# Shaping a minibinder for a ribbon-helix-helix protein

The surface this binder covers is a stretch of β-strands beside a short loop and a helical patch, where an aromatic ring sits among positively charged side chains. It belongs to a ribbon-helix-helix domain-containing protein from Burkholderiaceae. Nothing here comes from an assay: every structure and every effect on binding is a model's prediction.

Target sequence: MTNDKQADTELESDPKARALELDGKRTFIRLDSATWKAIDMLAAHSCCDWDEWVRHVWGQVKEKIDPDKLPSVNRAGALRFFATHGLIRLTSSMAAMNKHHHGMSDGKIEVEITDGVSLRLTREQARAVVEKISYSLSYGEVGR

Starting binder, a helical protein of 63 residues: SRRARMIEEFADQLANYLRDNDVYGEEHAIEGARMIMRYEGYDPDDEELVREIIEAAYAILRQ

This is the structural model for those sequences.
Amino acid sequence: MTNDKQADTELESDPKARALELDGKRTFIRLDSATWKAIDMLAAHSCCDWDEWVRHVWGQVKEKIDPDKLPSVNRAGALRFFATHGLIRLTSSMAAMNKHHHGMSDGKIEVEITDGVSLRLTREQARAVVEKISYSLSYGEVGR
Amino acid sequence: SRRARMIEEFADQLANYLRDNDVYGEEHAIEGARMIMRYEGYDPDDEELVREIIEAAYAILRQ
């Protein structure tokens, strides 16, 4: 008998640093494994990589913060805040969607796209559709 | 000099790391310096370079 379960639990709680470019500088962000998992899930939902998600969120934070206070911002703390709230919003939105459309006996969901138009999709097909729409809304630009 | 610019660049990254991640103390400074050095292809066991980066980073943080 091994103690792999205890080792796995301790590993999952350990903070980890990831490197990325923020504001033209090599930056190392240290977050716990659960927060990194949330970031990975949010990035996947937005059809982008984790570092693009981080850069996008940091860009939005910069627009909301008084420029004079920006150098003192705890960036890892800000990212944890938005990762946590982003996941809460995503799970709440998914719960509301399931309640509205009711589960189907064959494991498919029915999604109303517009008045009178619905699709019957597996959960994976539904995620793929949401992913494609989110990408188009987030990154589609005319004349680029 | 080229070495002095490298140390200042790594020290800036280390000062930002300590601030960005709200970590304090010599152990975190050493861990951060070694991590930055490793990422840039330097030997993390080069204790003189680690010390130089940490000293420069603390100078930045005192400003």
């Amino acid at each position: 008998m091994t103690n792999d379960k205890q080792a796995d639990t301790e590993l999952e709680s350990d903070p980890k640093a990831r490197a990325l470019e923020l504001d033209g500088k090599r930056t190392f962000i240290r977050l716990d494994s659960a927060t990194w998992k949330a970031i990975d899930m949010l990035a996947a939902h937005s059809c982008c990589d984790w570092d693009e998600w981080v850069r996008h969120v940091w860009g939005q934070v910069k627009e909301k913060i008084d420029p004079d206070k920006l150098p003192s911002v705890n960036r890892a703390g800000a990212l944890r805040f938005f990762a946590t709230h982003g996941l809460i919003r995503l799970t709440s939105s998914m719960a509301a969607m399931n309640k509205h459309h009711h589960g189907m006996s064959d494991g498919k969901i029915e999604v109303e796209i517009t008045d009178g138009v619905s699709l019957r999709l597996t959960r994976e097909q539904a995620r793929a559709v949401v992913e494609k729409i989110s990408y188009s809304l987030s990154y589609g630009e005319v004349g680029r | 000099s080229r070495r002095a610019r490298m140390i200042e660049e790594f020290a800036d990254q280390l000062a930002n790391y300590l601030r960005d991640n709200d970590v304090y103390g010599e152990e975190h400074a050493i861990e951060g310096a070694r991590m930055i050095m490793r990422y840039e292809g330097y030997d993390p066991d080069d204790e003189e370079l680690v010390r130089e980066i940490i000293e420069a980073a603390y100078a930045i943080l005192r400003q």

The binder's first two helices meet the target's strands around Lys25, Arg26, Phe28 and Arg30, and the end of helix 1 reaches target Arg75 and Ala76. Each design changes the baseline, meaning the best binder so far, and is compared with it.

## 1. What does Y17F/D20E do?

It is predicted to weaken binding sharply. In the baseline's helix 1, Tyr17 rests on target Phe28 and Arg30, while Asp20 forms a salt bridge with target Arg75 and backbone hydrogen bonds to Arg75 and Ala76. Removing a hydroxyl and lengthening an acid look mild, yet the model finds no reliable placement for the binder. Either change could be responsible.

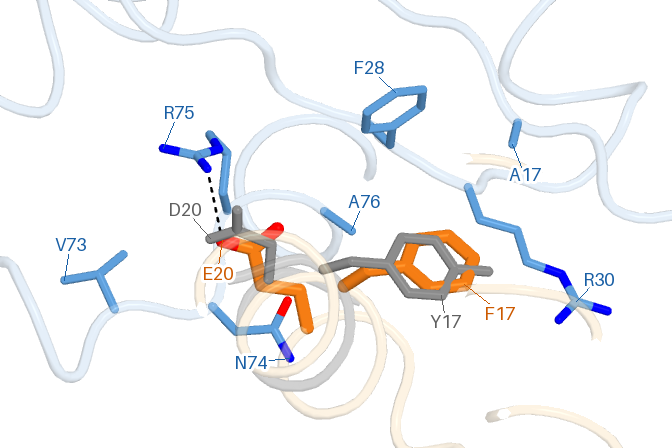
D20E and Y17F near target Phe28, Arg30 and Arg75, with old side chains gray, new ones orange and target residues blue. These views use one predicted model apiece and draw its polar contacts as dashes; only those that persist from model to model count as bonds in the text.

## 2. How does Q13L/Y17F/V23T fare?

This design ranks far worse, and its position on the target is uncertain. Binder Gln13 normally lies against target Arg26, and the loop residue Val23 against target Arg30. Y17F recurs, raising suspicion that the hydroxyl matters, although it is never tested alone.

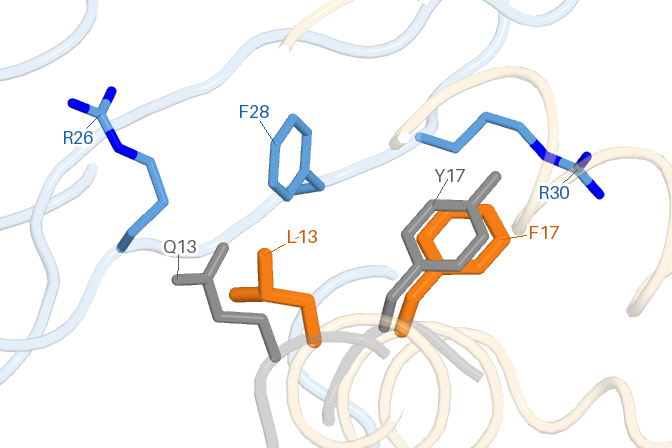
Y17F and Q13L with target Arg26, Phe28 and Arg30.

## 3. What happens with R19E/D20Y?

Affinity is expected to fall steeply, and no convincing complex emerges. Binder Arg19 only grazes target Pro71 and Asn74, so losing Asp20 is the likelier problem: tyrosine has no negative charge to offer target Arg75.

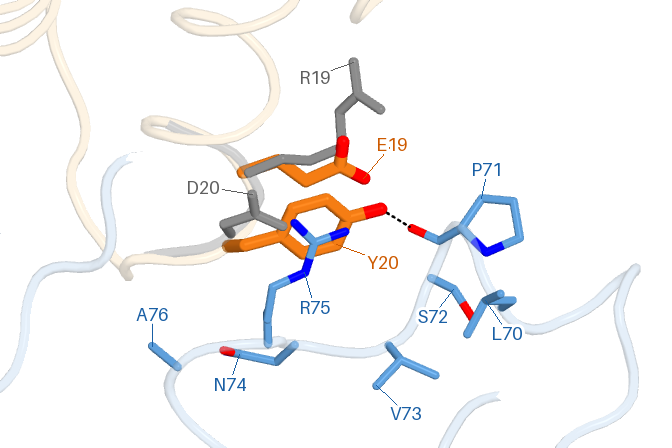
D20Y and R19E beside the target segment from Leu70 to Ala76.

## 4. And Q13D/Y17Q/R19S/D20L?

The result is expected to be a much weaker binder, with no dependable docking. Helix 1 gives up both the ring that lies on target Phe28 and the acid that pairs with target Arg75. Both losses are plausible causes, but four simultaneous changes cannot be untangled.

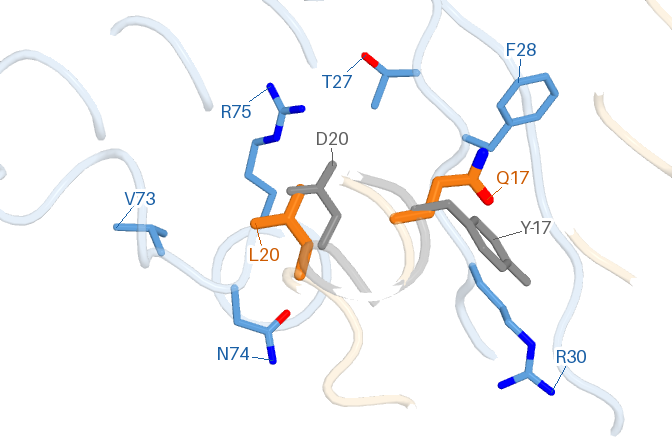
D20L and Y17Q laid onto the baseline's pose, near target Phe28, Arg30 and Arg75.

## 5. Where does D20W/N21T lead?

It is predicted to diminish binding greatly. Binder Asn21, at the end of helix 1, hydrogen-bonds to the backbone of target Phe28 and Arg30 and nestles against Ile29, Arg30 and Ala76. Threonine may be too short for those bonds, and tryptophan cannot replace Asp20's charge. The model no longer settles on a pose.

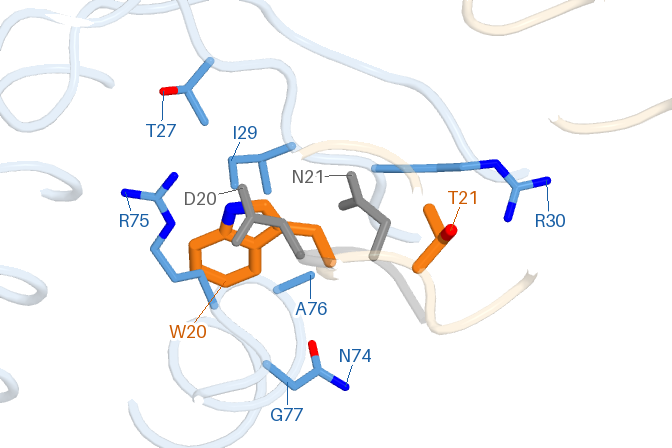
D20W and N21T laid onto the baseline's pose, near target Ile29, Arg30, Arg75 and Ala76.

## 6. What comes of R19K/D22E/V23I?

The design ranks far below the baseline and cannot be placed with confidence. Each change preserves its side chain's character. Binder Arg19 and Asp22 merely brush target Asn74, and Val23 leans on target Arg30, so the contacts do not explain so large a drop.

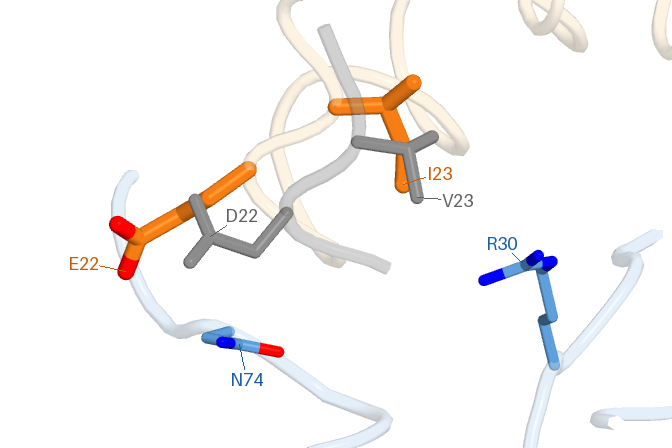
V23I and D22E laid onto the baseline's pose, with target Arg30 and Asn74.

## 7. How does D20L/N21L compare?

It is expected to reduce affinity drastically, leaving no trustworthy pose. Leucine is close in size to aspartate and asparagine, but its side chain can neither pair with target Arg75 nor hydrogen-bond to the target's strand. This suggests that filling the space is not enough here.

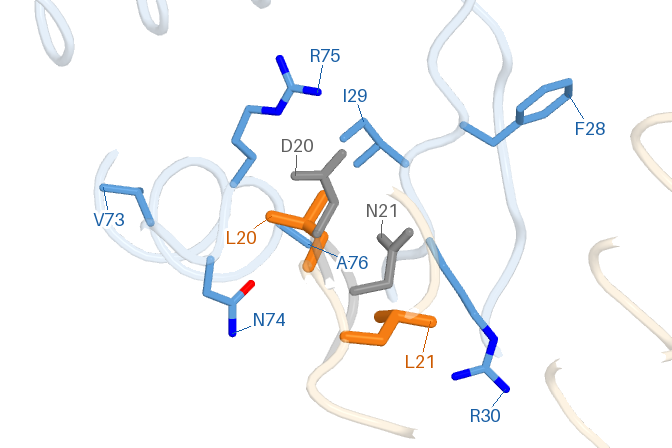
N21L and D20L laid onto the baseline's pose, near target Phe28, Arg30 and Arg75.

## 8. What does Q13I/R19V do?

It is predicted to strengthen binding, and this design becomes the baseline. Binder Ile13 keeps glutamine's contact with target Arg26 and also reaches Phe28, whose ring suits a hydrocarbon neighbor. Val19 only skims target Pro71, Val73 and Asn74. The added packing is an appealing explanation, though removing a positive charge near this basic surface could also help.

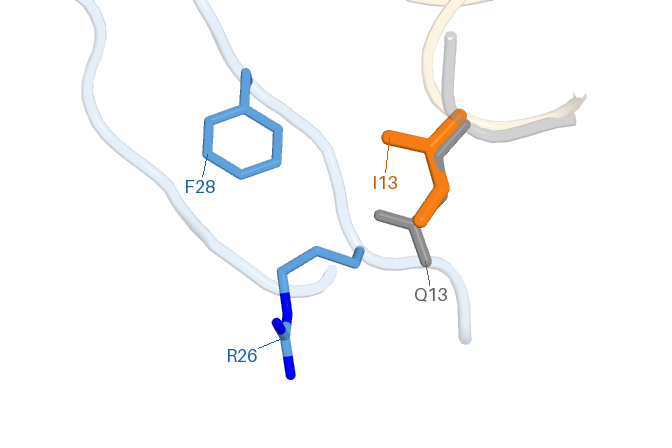
Q13I with target Arg26 and Phe28.

## 9. What about N21E/M35D?

Predicted binding is far weaker, and the docking becomes uncertain. Glutamate lacks the amide with which binder Asn21 can donate hydrogen bonds to the target backbone. In helix 2, aspartate puts a charge where Met35 lay on target Ala17 and Phe28, probably a poor fit for that nonpolar patch.

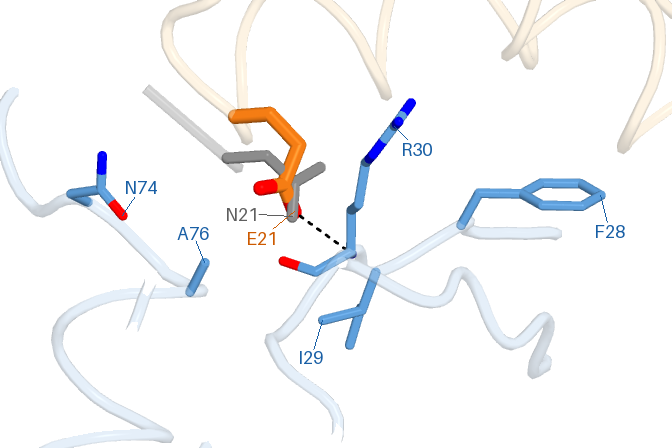
N21E near target Phe28, Ile29, Arg30 and Ala76.

## 10. How does V23I/Y24K/G25S/Y42G fare?

It ranks better, and all four loop changes are carried forward. The contacts do not show why. Binder Ile23 touches target Arg30 more lightly than valine did, the other three positions have no lasting target contact, and binder Asp12 loses its salt bridge to target Lys25. V23I, also present in design 6, is evidently tolerable in this setting.

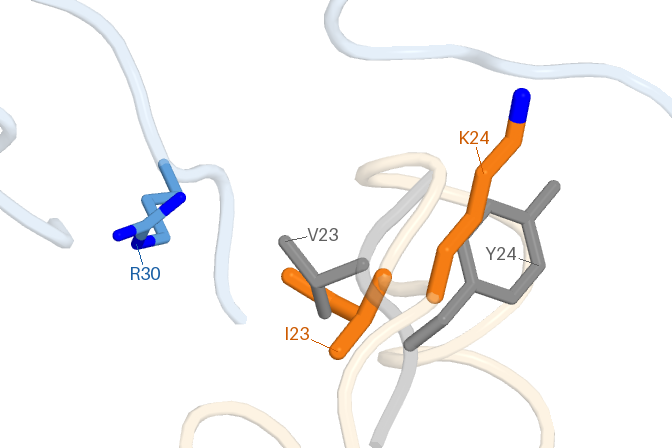
V23I and Y24K with target Arg30.

## 11. What follows from H28D/A56L?

Predicted affinity is essentially unchanged, so the baseline stays. In helix 2, binder His28 hardly reaches target Arg30, whereas Asp28 forms a salt bridge with it, and binder Ile23 now rests on the same arginine. Position 56, in helix 3, stays clear of the target. The new contacts bring no net gain.

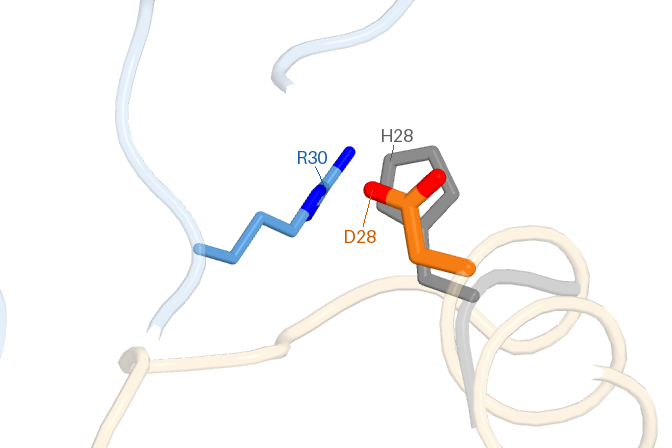
H28D with target Arg30.

## 12. And E26L/H28D/A56L?

This design also ranks about level with the baseline and is not kept. Binder Asp28 again pairs with target Arg30. Position 26 in helix 2 makes no steady target contact as glutamate or leucine, consistent with the added change having little effect.

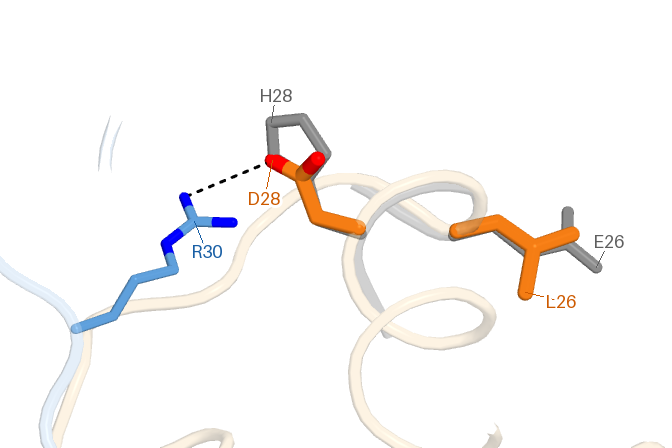
H28D and E26L with target Arg30.

## 13. What happens with H28D/E31D?

Binding is predicted to stay much the same, and the baseline stands. The salt bridge from binder Asp28 to target Arg30 reappears, while neither acid at binder position 31 engages the target. Perhaps the bridge only repays the cost of pulling its charges away from water.

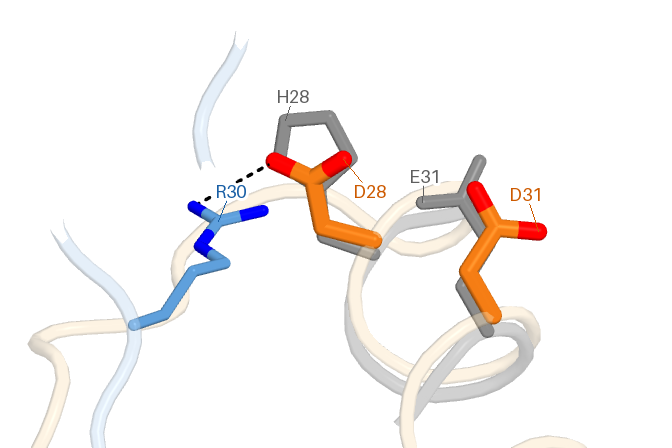
H28D and E31D with target Arg30.

## 14. Where does H28D/M37I lead?

The pair is expected to enhance affinity and joins the baseline. Binder Asp28 bridges to target Arg30, and Ile23 settles against it, just as in design 11. Neither methionine nor isoleucine at position 37 holds a target contact. Since the other H28D designs are neutral, M37I may help by adjusting the binder's own packing, but it is not tested alone.

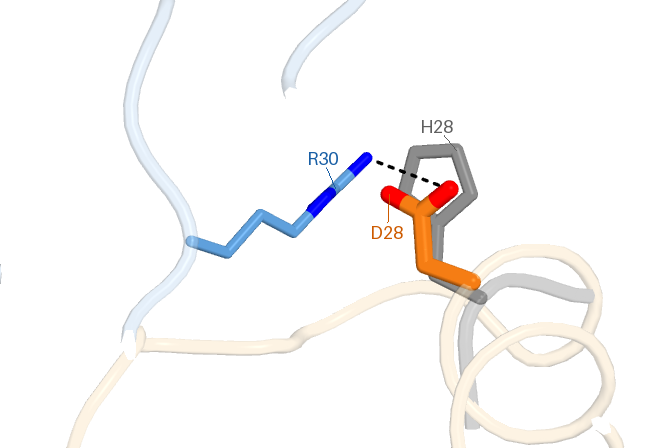
H28D beside target Arg30.

## 15. What does I13D/Y17W/V19M/N21S do?

It is predicted to weaken binding severely, with no credible pose. Aspartate removes binder Ile13's nonpolar contact with target Phe28, and tryptophan adds bulk against Phe28 and Arg30. Methionine replaces Val19, which by now rests on target Ser72, and serine may fall short of Asn21's backbone partners. Any of these could contribute.

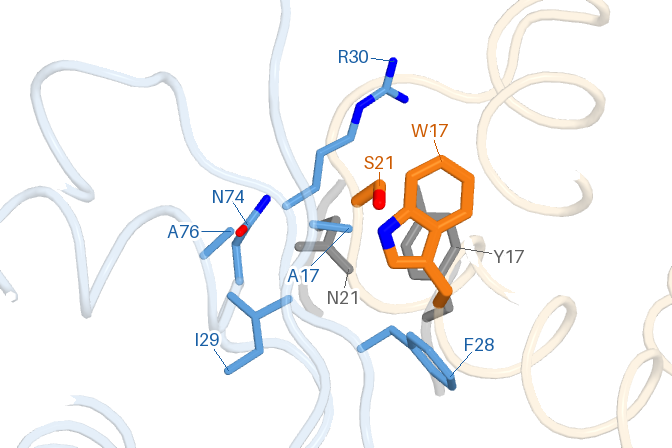
N21S and Y17W near target Phe28, Ile29 and Arg30.

## 16. How does E26L/I54V compare?

It ranks far worse and yields no reliable complex, although neither binder position has a steady target contact in the baseline. E26L makes little difference in design 12, so trimming Ile54 in helix 3 may disturb the fold. The baseline has changed since then, however, and the contacts offer no answer.

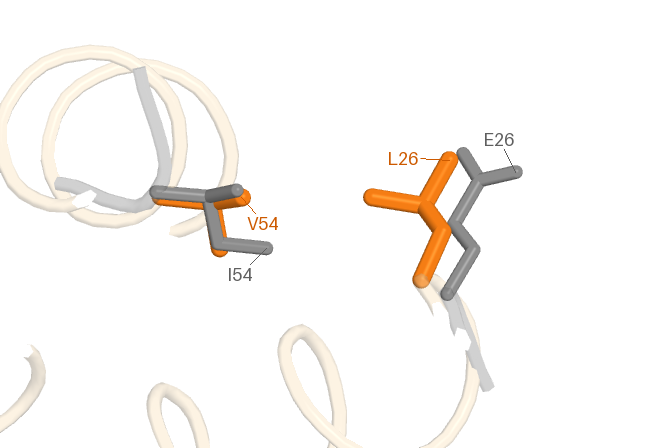
E26L and I54V laid onto the baseline's pose, with no target residue close enough to draw.

## 17. What comes of I13Q/V19R?

Restoring these starting residues is expected to reduce affinity. Binder Gln13 keeps target Arg26 but loses Phe28, and Arg19 trades valine's packing on target Ser72 for glancing contact with Pro71 and Asn74. This mirrors design 8 and supports keeping Ile13 and Val19, without separating their contributions.

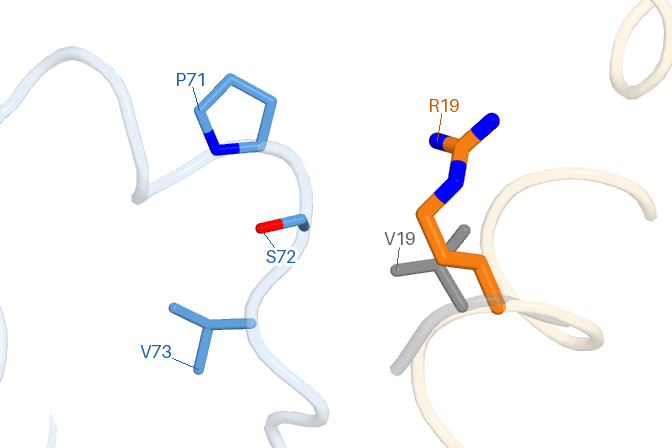
V19R with target Pro71, Ser72 and Val73.

## 18. What about E9K/N16D/I53T?

These changes are predicted to boost binding, and all are kept. In helix 1, binder Asn16 scarcely meets target Lys25, while Asp16 lies against it and forms a salt bridge. Positions 9 and 53 make no steady target contact before or after. The charge pairing is the visible candidate for the gain, though no design isolates it.

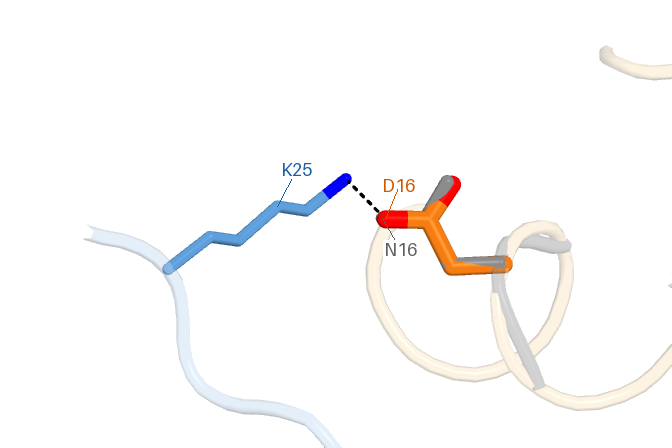
N16D with target Lys25.

## 19. How does D12E/N21D/Y39D fare?

It is expected to be a far weaker binder, and its placement is unresolved. In the baseline, binder Asp12 again holds target Lys25, through a salt bridge and a backbone hydrogen bond that a longer acid might strain. N21D removes the side chain's hydrogen-bond donor, and Y39D strips helix 2 of a ring lying on target Ala19, Arg26 and Phe28. The blame cannot be divided among them.

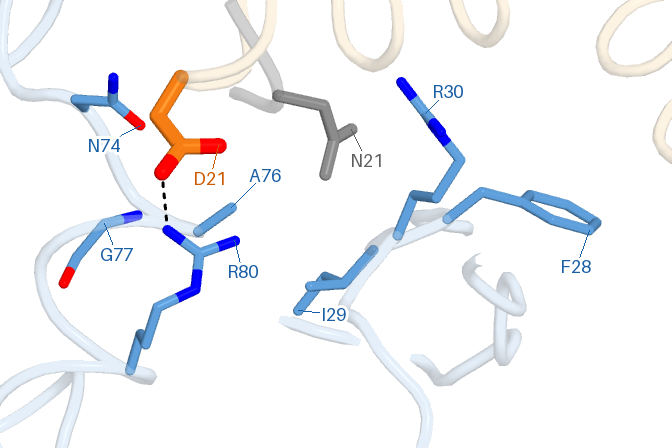
N21D near target Phe28, Ile29, Arg30 and Ala76.

## What this target wants from a binder

The best binder is design 18, which ranks far better than the start and has a confidently predicted interface. It combines Q13I/R19V, V23I/Y24K/G25S/Y42G, H28D/M37I and E9K/N16D/I53T.

Final sequence: SRRARMIEKFADILADYLVDNDIKSEEDAIEGARMIIRYEGGDPDDEELVRETIEAAYAILRQ

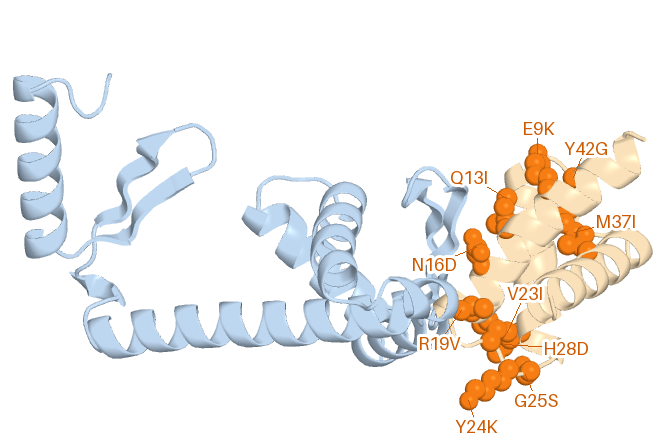
The final complex, with the target pale blue, the binder pale orange and side chains that differ from the start as orange spheres.

The predictions favor covering target Phe28 with nonpolar and aromatic side chains, supplied by binder Ile13, Tyr17, Met35, Ile36 and Tyr39. Nearby, the compact hydrophobic residues Val19 and Ile23 rest on target Ser72 and Arg30, respectively.

Around that center, they favor acids facing the target's positive charges: binder Asp12 and Asp16 at Lys25, Glu40 at Arg26, Asp20 at Arg75 and Asp28 at Arg30. A salt bridge does not guarantee a gain, as the H28D designs show, and Ile36 and Glu40 are never varied. At binder position 21, the preference appears to be asparagine, whose amide can hydrogen-bond to the target's strand.

The predictions argue against replacing binder Tyr17, Asp20 or Asn21, even with close relatives, and against putting acids at positions 13, 35 or 39, which pack on target Phe28. Every design that does so ranks far worse, though always with other changes present. They also favor keeping Ile13 and Val19 together over the starting glutamine and arginine, and treating even distant residues such as binder Ile54 with caution.